The starting design was a nanobody set against dihydroneopterin aldolase from Verrucomicrobium. Its CDR2 loop lay across a helical face of the enzyme, while CDR3 reached toward a charged loop. All structures and effects on binding here are computed estimates, untested by experiment.

Target: MIMIHPDQIQIVGLDLPVRIGVPEEERENWQVLSADITMEMARGFDTMTDELSCTLDYSVAANQARDLAAGRPRLLLETLAAELVAYFLEDDRVDCVEVTLRKRILPGTNHVAVKMRRSKRVA

Starting nanobody: QVQLVETGGGLVQAGGSLRLSCAASGSTSSLKSMGWFRQAPGKEREFVATITWSFDLTYYADSVKGRFTISRDNGKNMVYLQMHSLKPEDTAIYYCAAAGRLATYSPSEYAYWGQGTQVTVSS

Backbone model:
Amino acid sequence: MIMIHPDQIQIVGLDLPVRIGVPEEERENWQVLSADITMEMARGFDTMTDELSCTLDYSVAANQARDLAAGRPRLLLETLAAELVAYFLEDDRVDCVEVTLRKRILPGTNHVAVKMRRSKRVA
Amino acid sequence: QVQLVETGGGLVQAGGSLRLSCAASGSTSSLKSMGWFRQAPGKEREFVATITWSFDLTYYADSVKGRFTISRDNGKNMVYLQMHSLKPEDTAIYYCAAAGRLATYSPSEYAYWGQGTQVTVSS
């Protein structure tokens, strides 16, 4: 089955300053996650005029993601991913959000990552 | 379908404080952000502050950072702008604005506007 995917805005490799981790000492210090945020747009790019008001401002979205991530400590990457997905999914221009969060941890891996994707439901 | 009513404007001496309120009524369940803009005579309407419904993320114009605080009343459709250390340059009509999206700096992202309340700061 061939699926036609909506047009996307992607923020790739965004540095997110965070205090995150199950061990308390990890949450006492700032770390930087790497994040990808993909937003599927409710409106096709070919239906827009060449005006900023016709689309989501991705520089604003990046700042909002950084502010949300930095706003409190968290134990789990999954928690932050869920909050970012829920936040951006509330925008009326966005039908689907996918977030990947990458964290460097112990030697032996480049990173550990979580990925979450959610779409608005049509009932 | 959303109506916005500003209150709390007035005359105040430089260095003084003032608190603006904005009440939203009507179909408010769709709102995702509310903010304040201002317009001085002969100038374009400029961004002052905004707050998002999710996670209460706040954003401020550089000219007001550290002096103004935006907040909202939990469980009510009320937004406040607490202004301290007012300057004659803050003299303007202050407008409340609301959107069904995660709007921040651009007036074009806001669908609903109040009639404005005058703030005058005397030297």

Both chains are numbered sequentially, with no antibody numbering scheme. Each round mutated the working design, meaning the best one so far.

## Round 1: Lys32Gln/Thr52His

Binder Lys32, in CDR1, touched target Glu90, and Thr52, in CDR2, rested against target Tyr87. With Lys32Gln/Thr52His, predicted binding dropped. The variant had no reliable placement on the target. Losing a positive charge beside Glu90 or crowding Tyr87 could be responsible.

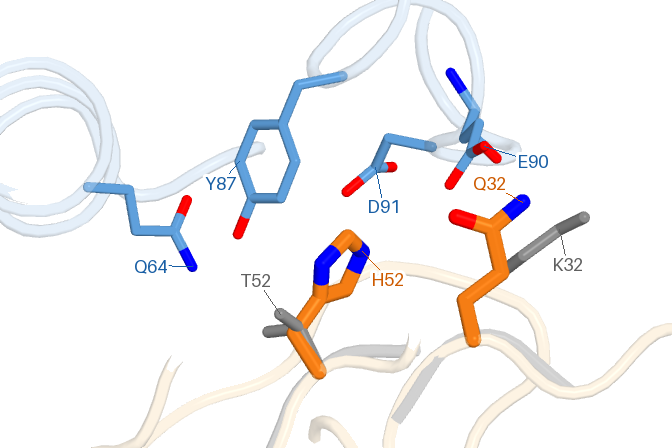
Lys32Gln/Thr52His overlaid on the earlier pose near target Tyr87 and Glu90, with old side chains gray, new ones orange and target residues blue. Dashes in these pictures mark polar contacts in a single prediction; the text counts only contacts that most of the models share.

## Round 2: Thr52Ile/Arg101Glu

Thr52Ile/Arg101Glu changed the Tyr87 contact again, along with a CDR3 arginine that formed a salt bridge to target Asp92 and sat near the like-charged Arg93. The variant's modeled binding trailed the working design's, and its pose was uncertain. Glutamate might repel Asp92, though the two mutations' effects could not be separated.

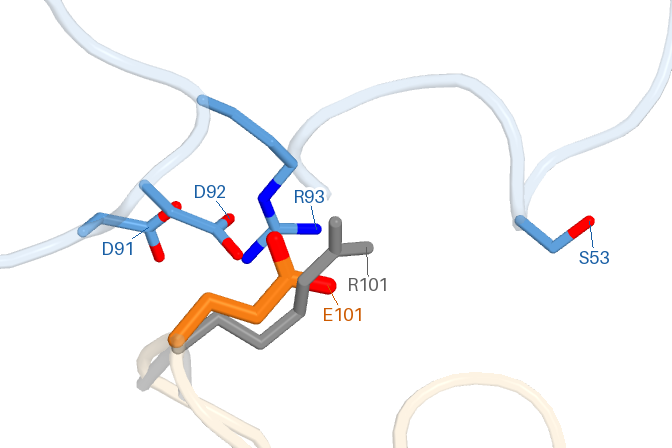
Arg101Glu overlaid on the earlier pose, near target Asp91, Asp92 and Arg93.

## Round 3: Ser54Ile/Ser108His

Ser54, in CDR2, touched target Tyr87 and hydrogen-bonded to Glu90, while Ser108, in CDR3, only grazed target Ser53. After Ser54Ile/Ser108His, the binder was expected to bind more loosely. No dependable pose emerged, but isoleucine has no hydroxyl to offer Glu90, which may have contributed.

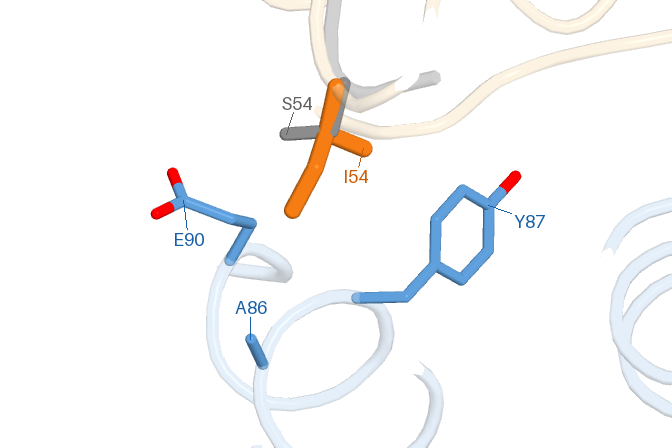
Ser54Ile beside target Ala86, Tyr87 and Glu90.

## Round 4: Ser54Val/Glu109Leu

Ser54Val/Glu109Leu replaced that same serine and a CDR3 glutamate that formed a salt bridge with target Arg93. Computed binding fell, and the new contacts could not be established. Both mutations put hydrocarbon where a polar group had met a target charge, a plausible cost.

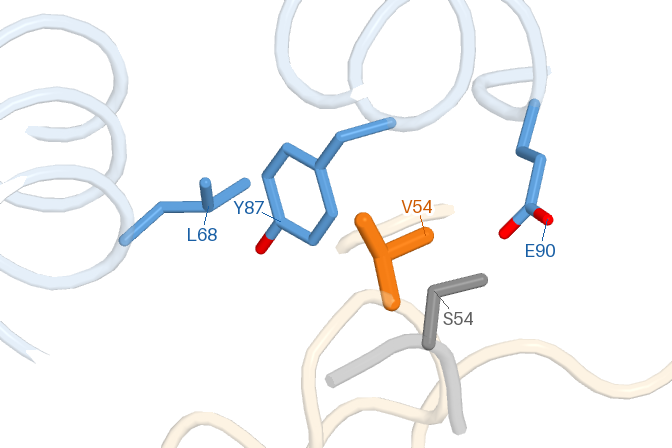
Ser54Val overlaid on the earlier pose, near target Leu68, Tyr87 and Glu90.

## Round 5: Leu102Arg

Leu102, in CDR3, lay against target Tyr87 and Asp91, with a backbone hydrogen bond to the latter. The Leu102Arg variant lagged behind the working design in predicted binding and found no convincing pose. Despite the acids nearby, this spot may suit compact hydrophobic packing better than a long, charged side chain.

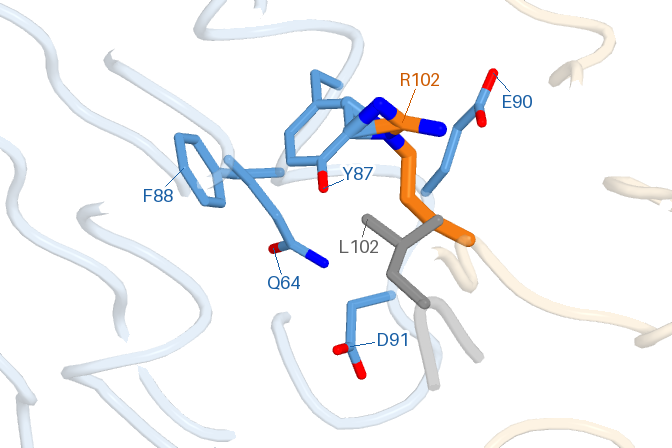
Leu102Arg among target Tyr87, Phe88, Glu90 and Asp91.

## Round 6: Ser54Val

Ser54Val was now tried alone, at the serine touching target Tyr87 and Glu90. The binder was predicted to hold more loosely, with its placement unresolved. This mutation was therefore enough for a setback, probably because valine cannot hydrogen-bond to Glu90 through its side chain.

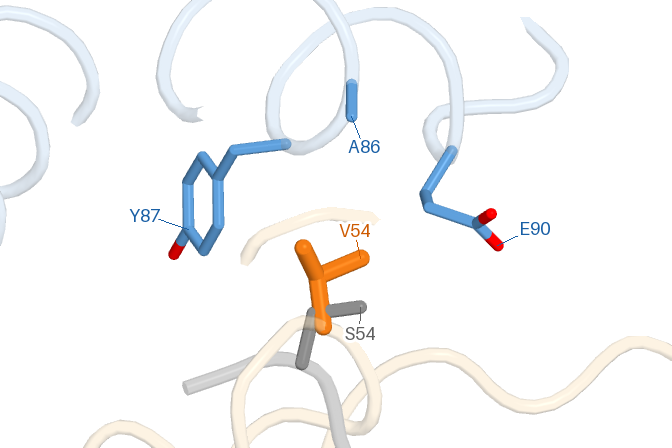
Ser54Val next to target Ala86, Tyr87 and Glu90.

## Round 7: Ser54Gln/Arg101Phe

Ser54Gln/Arg101Phe altered the binder's partners for target Glu90 and Asp92. Binding declined in the model, which gave no trustworthy pose. Glutamine can donate a hydrogen bond but may be too long here, and phenylalanine cannot form a salt bridge. Either could account for the result.

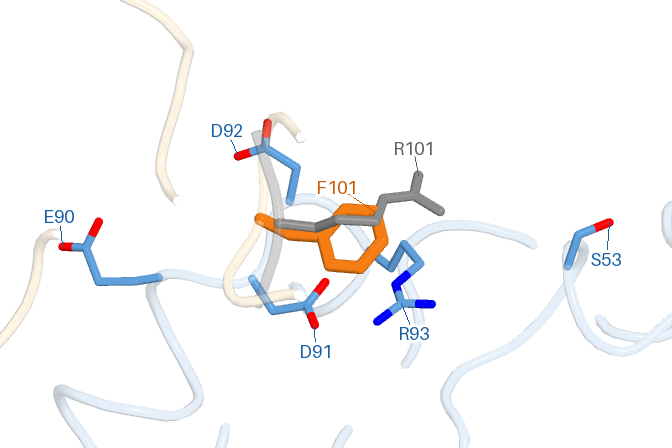
Arg101Phe near target Asp91, Asp92 and Arg93.

## Round 8: Trp53Leu

Binder Trp53, in CDR2, had no consistent contact with the target. The Trp53Leu variant surpassed the working design in predicted binding and took its place. Leucine made no lasting contact either, but binder Gly100 gained a backbone-to-backbone hydrogen bond with target Asp92, and Ser54 lost touch with Tyr87. The effect seems indirect: a smaller side chain may have let the loops settle differently.

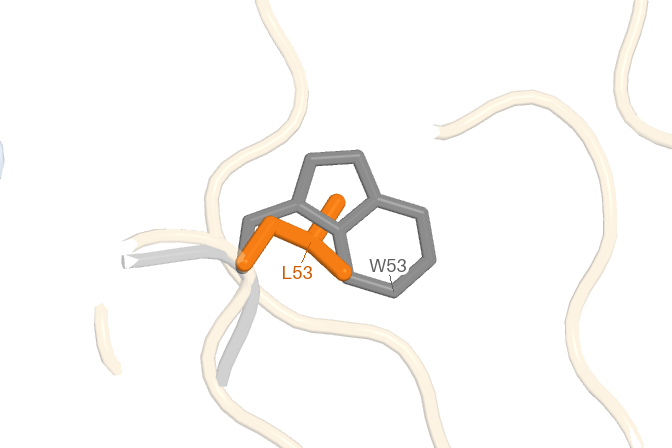
Trp53Leu, with no target residue close enough to draw.

## Round 9: Thr52Tyr/Tyr59Gln

Thr52 still met target Tyr87, while binder Tyr59, also in CDR2, touched Gln64 and hydrogen-bonded to Asp67. After Thr52Tyr/Tyr59Gln, the binder was expected to bind far more loosely. Its pose was undetermined, so added bulk at 52 and the lost ring at 59 both remained suspects.

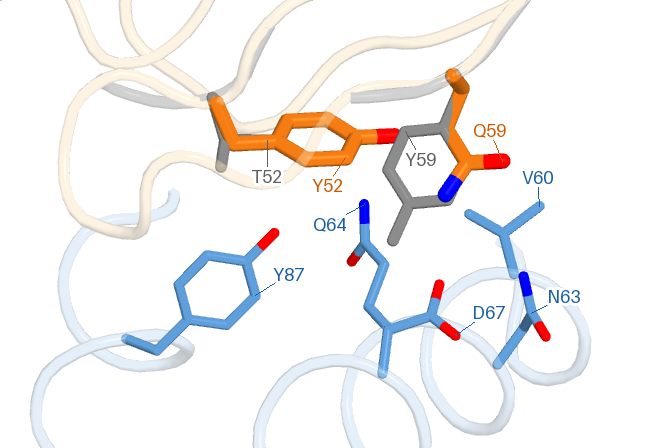
Thr52Tyr/Tyr59Gln overlaid on the earlier pose, near target Gln64, Asp67 and Tyr87.

## Round 10: Thr52Asn

Thr52Asn put a small amide in place of the threonine against target Tyr87. Predicted binding dropped sharply. No reliable pose was available to explain why so modest a change cost so much.

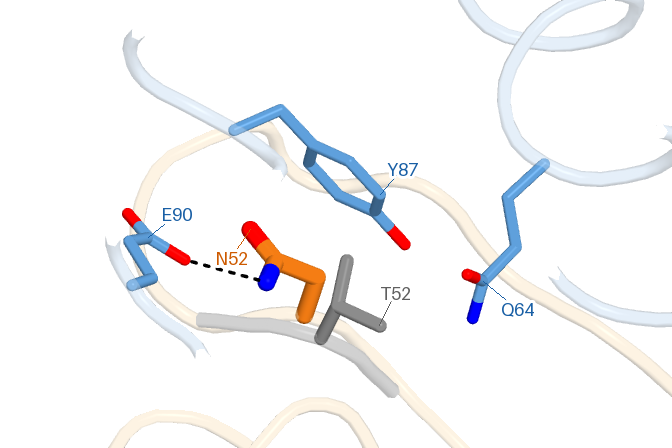
Thr52Asn near target Gln64, Tyr87 and Glu90.

## Round 11: Tyr105Arg

Tyr105, in CDR3, by now only brushed target Val60. Modeled binding by the Tyr105Arg variant fell far short of the working design's. The variant could not be placed with confidence, and the tyrosine's slight contact did not explain the loss.

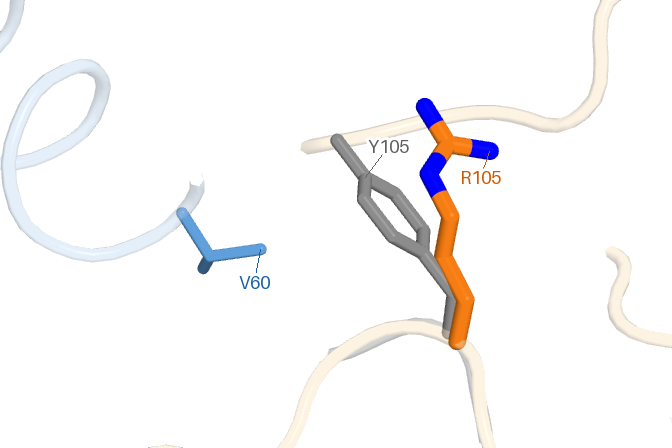
Tyr105Arg beside target Val60.

## Round 12: Phe55His/Tyr59Leu

Phe55, in CDR2, nestled against target Leu68, Glu83 and Tyr87, while Tyr59 met Gln64 and Asp67. After Phe55His/Tyr59Leu, the binder was predicted to bind much more weakly, without a settled pose. Histidine may be too polar for this largely hydrophobic patch, and leucine lacks the hydroxyl to bond with Asp67.

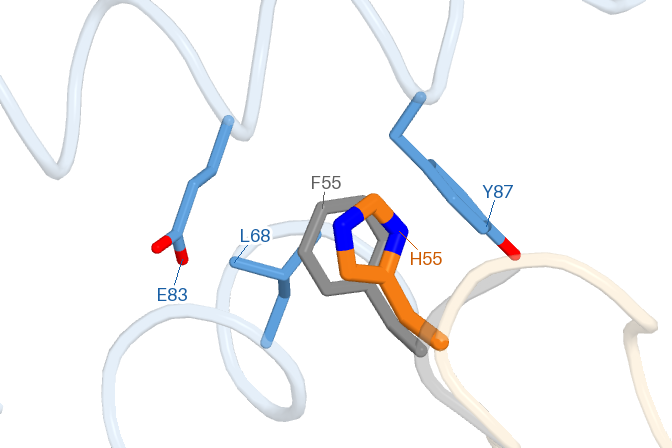
Phe55His overlaid on the earlier pose, near target Leu68, Glu83 and Tyr87.

## Round 13: Arg101Lys

Arg101Lys kept the positive charge at the residue that paired with target Asp92 and touched Arg93. Computed binding fell steeply, and the pose was unclear. Charge alone apparently was not enough, so arginine's reach or its flat guanidinium group may matter.

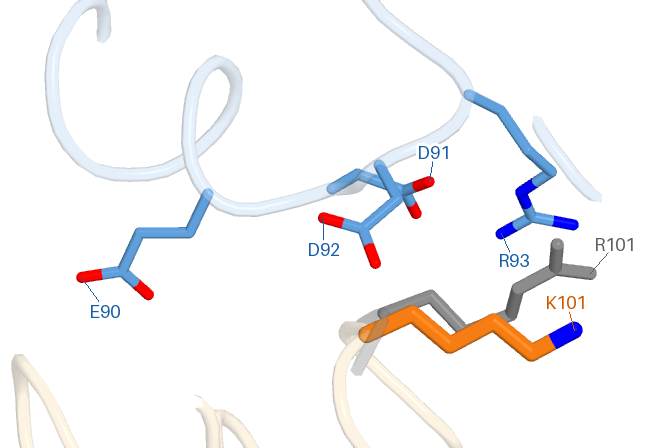
Arg101Lys near target Glu90, Asp91, Asp92 and Arg93.

## Round 14: Thr52Asn/Tyr105Arg

Thr52Asn/Tyr105Arg combined the mutations from rounds 10 and 11, at the residues touching target Tyr87 and grazing Val60. The variant far surpassed the working design in predicted binding and replaced it.

Asn52 kept the Tyr87 contact and added a hydrogen bond to Glu90. Arg105 lay against Val60, formed a salt bridge with target Asp57 and hydrogen-bonded to target Ser59. Elsewhere, binder Phe55 reached Ala86, Tyr59 reached Val60, and Thr58 gained a backbone hydrogen bond to Gln64. The Tyr59 bond to Asp67, the Gly100 bond to Asp92 and the Arg101 contact with Arg93 were lost.

Each mutation alone had been far worse, so the credit belonged to the pair. Perhaps the two polar anchors together supported a slightly shifted pose that neither could hold alone.

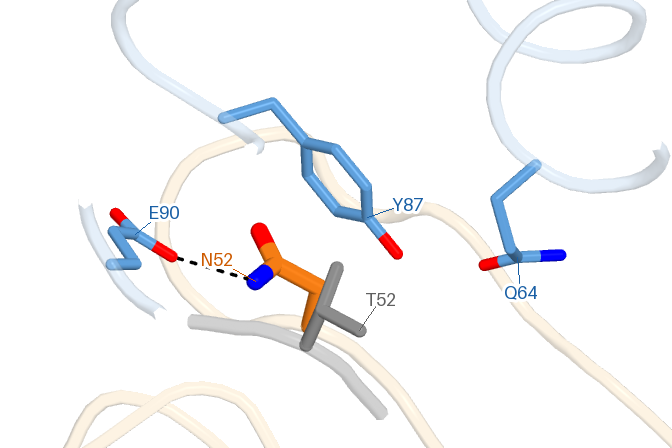
Thr52Asn with target Gln64, Tyr87 and Glu90.

## Round 15: Leu102Phe

Leu102 now touched target Tyr87, Glu90 and Asp91, and its backbone hydrogen-bonded to that of Glu90. After Leu102Phe, the binder was expected to bind far more loosely, and no credible pose emerged. Since arginine had also fared worse here, the space may not accept anything much larger than leucine.

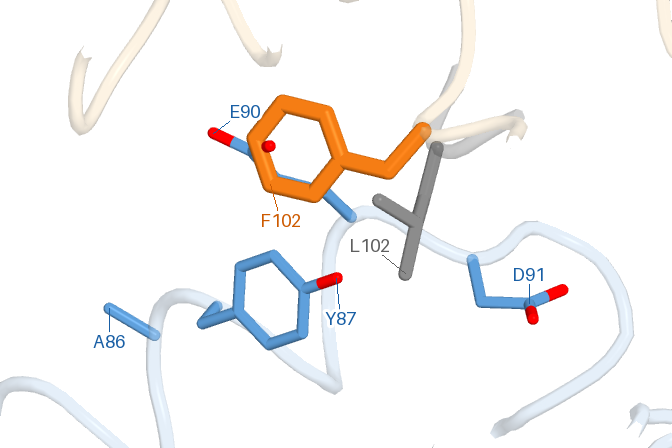
Leu102Phe overlaid on the earlier pose, near target Tyr87, Glu90 and Asp91.

## Round 16: Phe55Ala/Leu57Phe

Phe55 covered target Leu68, Glu83, Ala86 and Tyr87, and its CDR2 neighbor Leu57 touched Gln64, Asp67, Leu68 and Tyr87. With Phe55Ala/Leu57Phe, predicted binding dropped heavily and the placement became uncertain. Alanine may have left a gap, or the new ring may have crowded the helix.

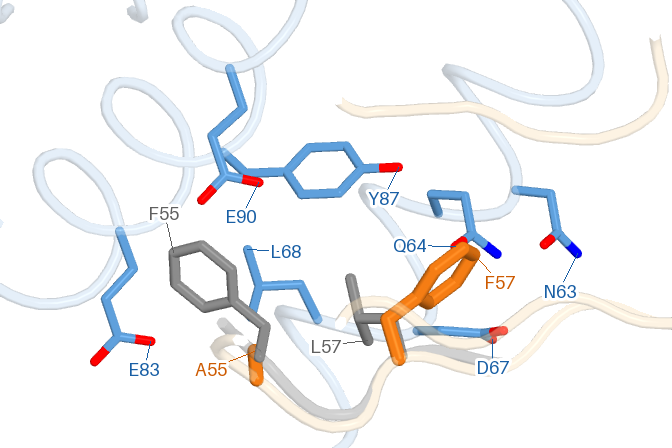
Phe55Ala/Leu57Phe overlaid on the earlier pose, near target Gln64, Leu68 and Tyr87.

## What this target wants

The best design came from round 14 and carried Thr52Asn/Trp53Leu/Tyr105Arg. Its predicted binding was far better than the starting design's, though the modeled interface was only moderately confident.

Final nanobody: QVQLVETGGGLVQAGGSLRLSCAASGSTSSLKSMGWFRQAPGKEREFVATINLSFDLTYYADSVKGRFTISRDNGKNMVYLQMHSLKPEDTAIYYCAAAGRLATRSPSEYAYWGQGTQVTVSS

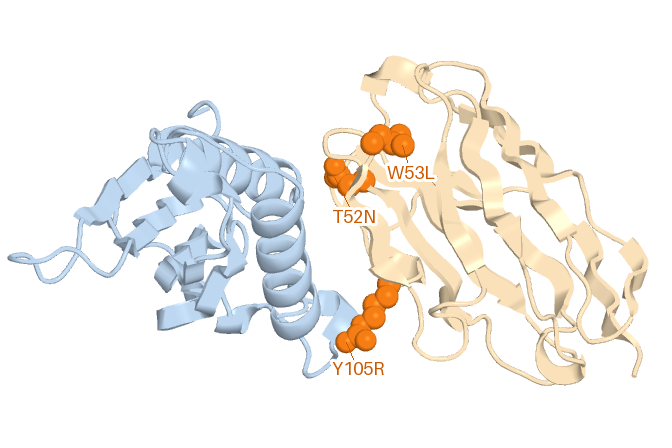
The final complex, with the target pale blue, the binder pale orange and side chains that differ from the start as orange spheres.

The predictions favored a hydrophobic center, with binder Phe55 and Leu57 over target Leu68 and Tyr87, and Leu102 also against Tyr87. Polar partners surrounded it. Target Glu90 took a salt bridge from Lys32 and hydrogen bonds from the small Asn52 and Ser54. Binder Arg101 paired with Asp92, Glu109 with Arg93, and Arg105 with Asp57, while Tyr59 and Thr104 covered target Val60. Away from the contacts, leucine was preferred to tryptophan at binder position 53.

On the binder, the predictions argued against hydrophobic replacements for Ser54, larger residues at 102 and even lysine at 101. Changes to Phe55, Leu57 and Tyr59 also fared poorly, though they were only tried in pairs. Asn52 and Arg105 were favored together, and neither was favored without the other.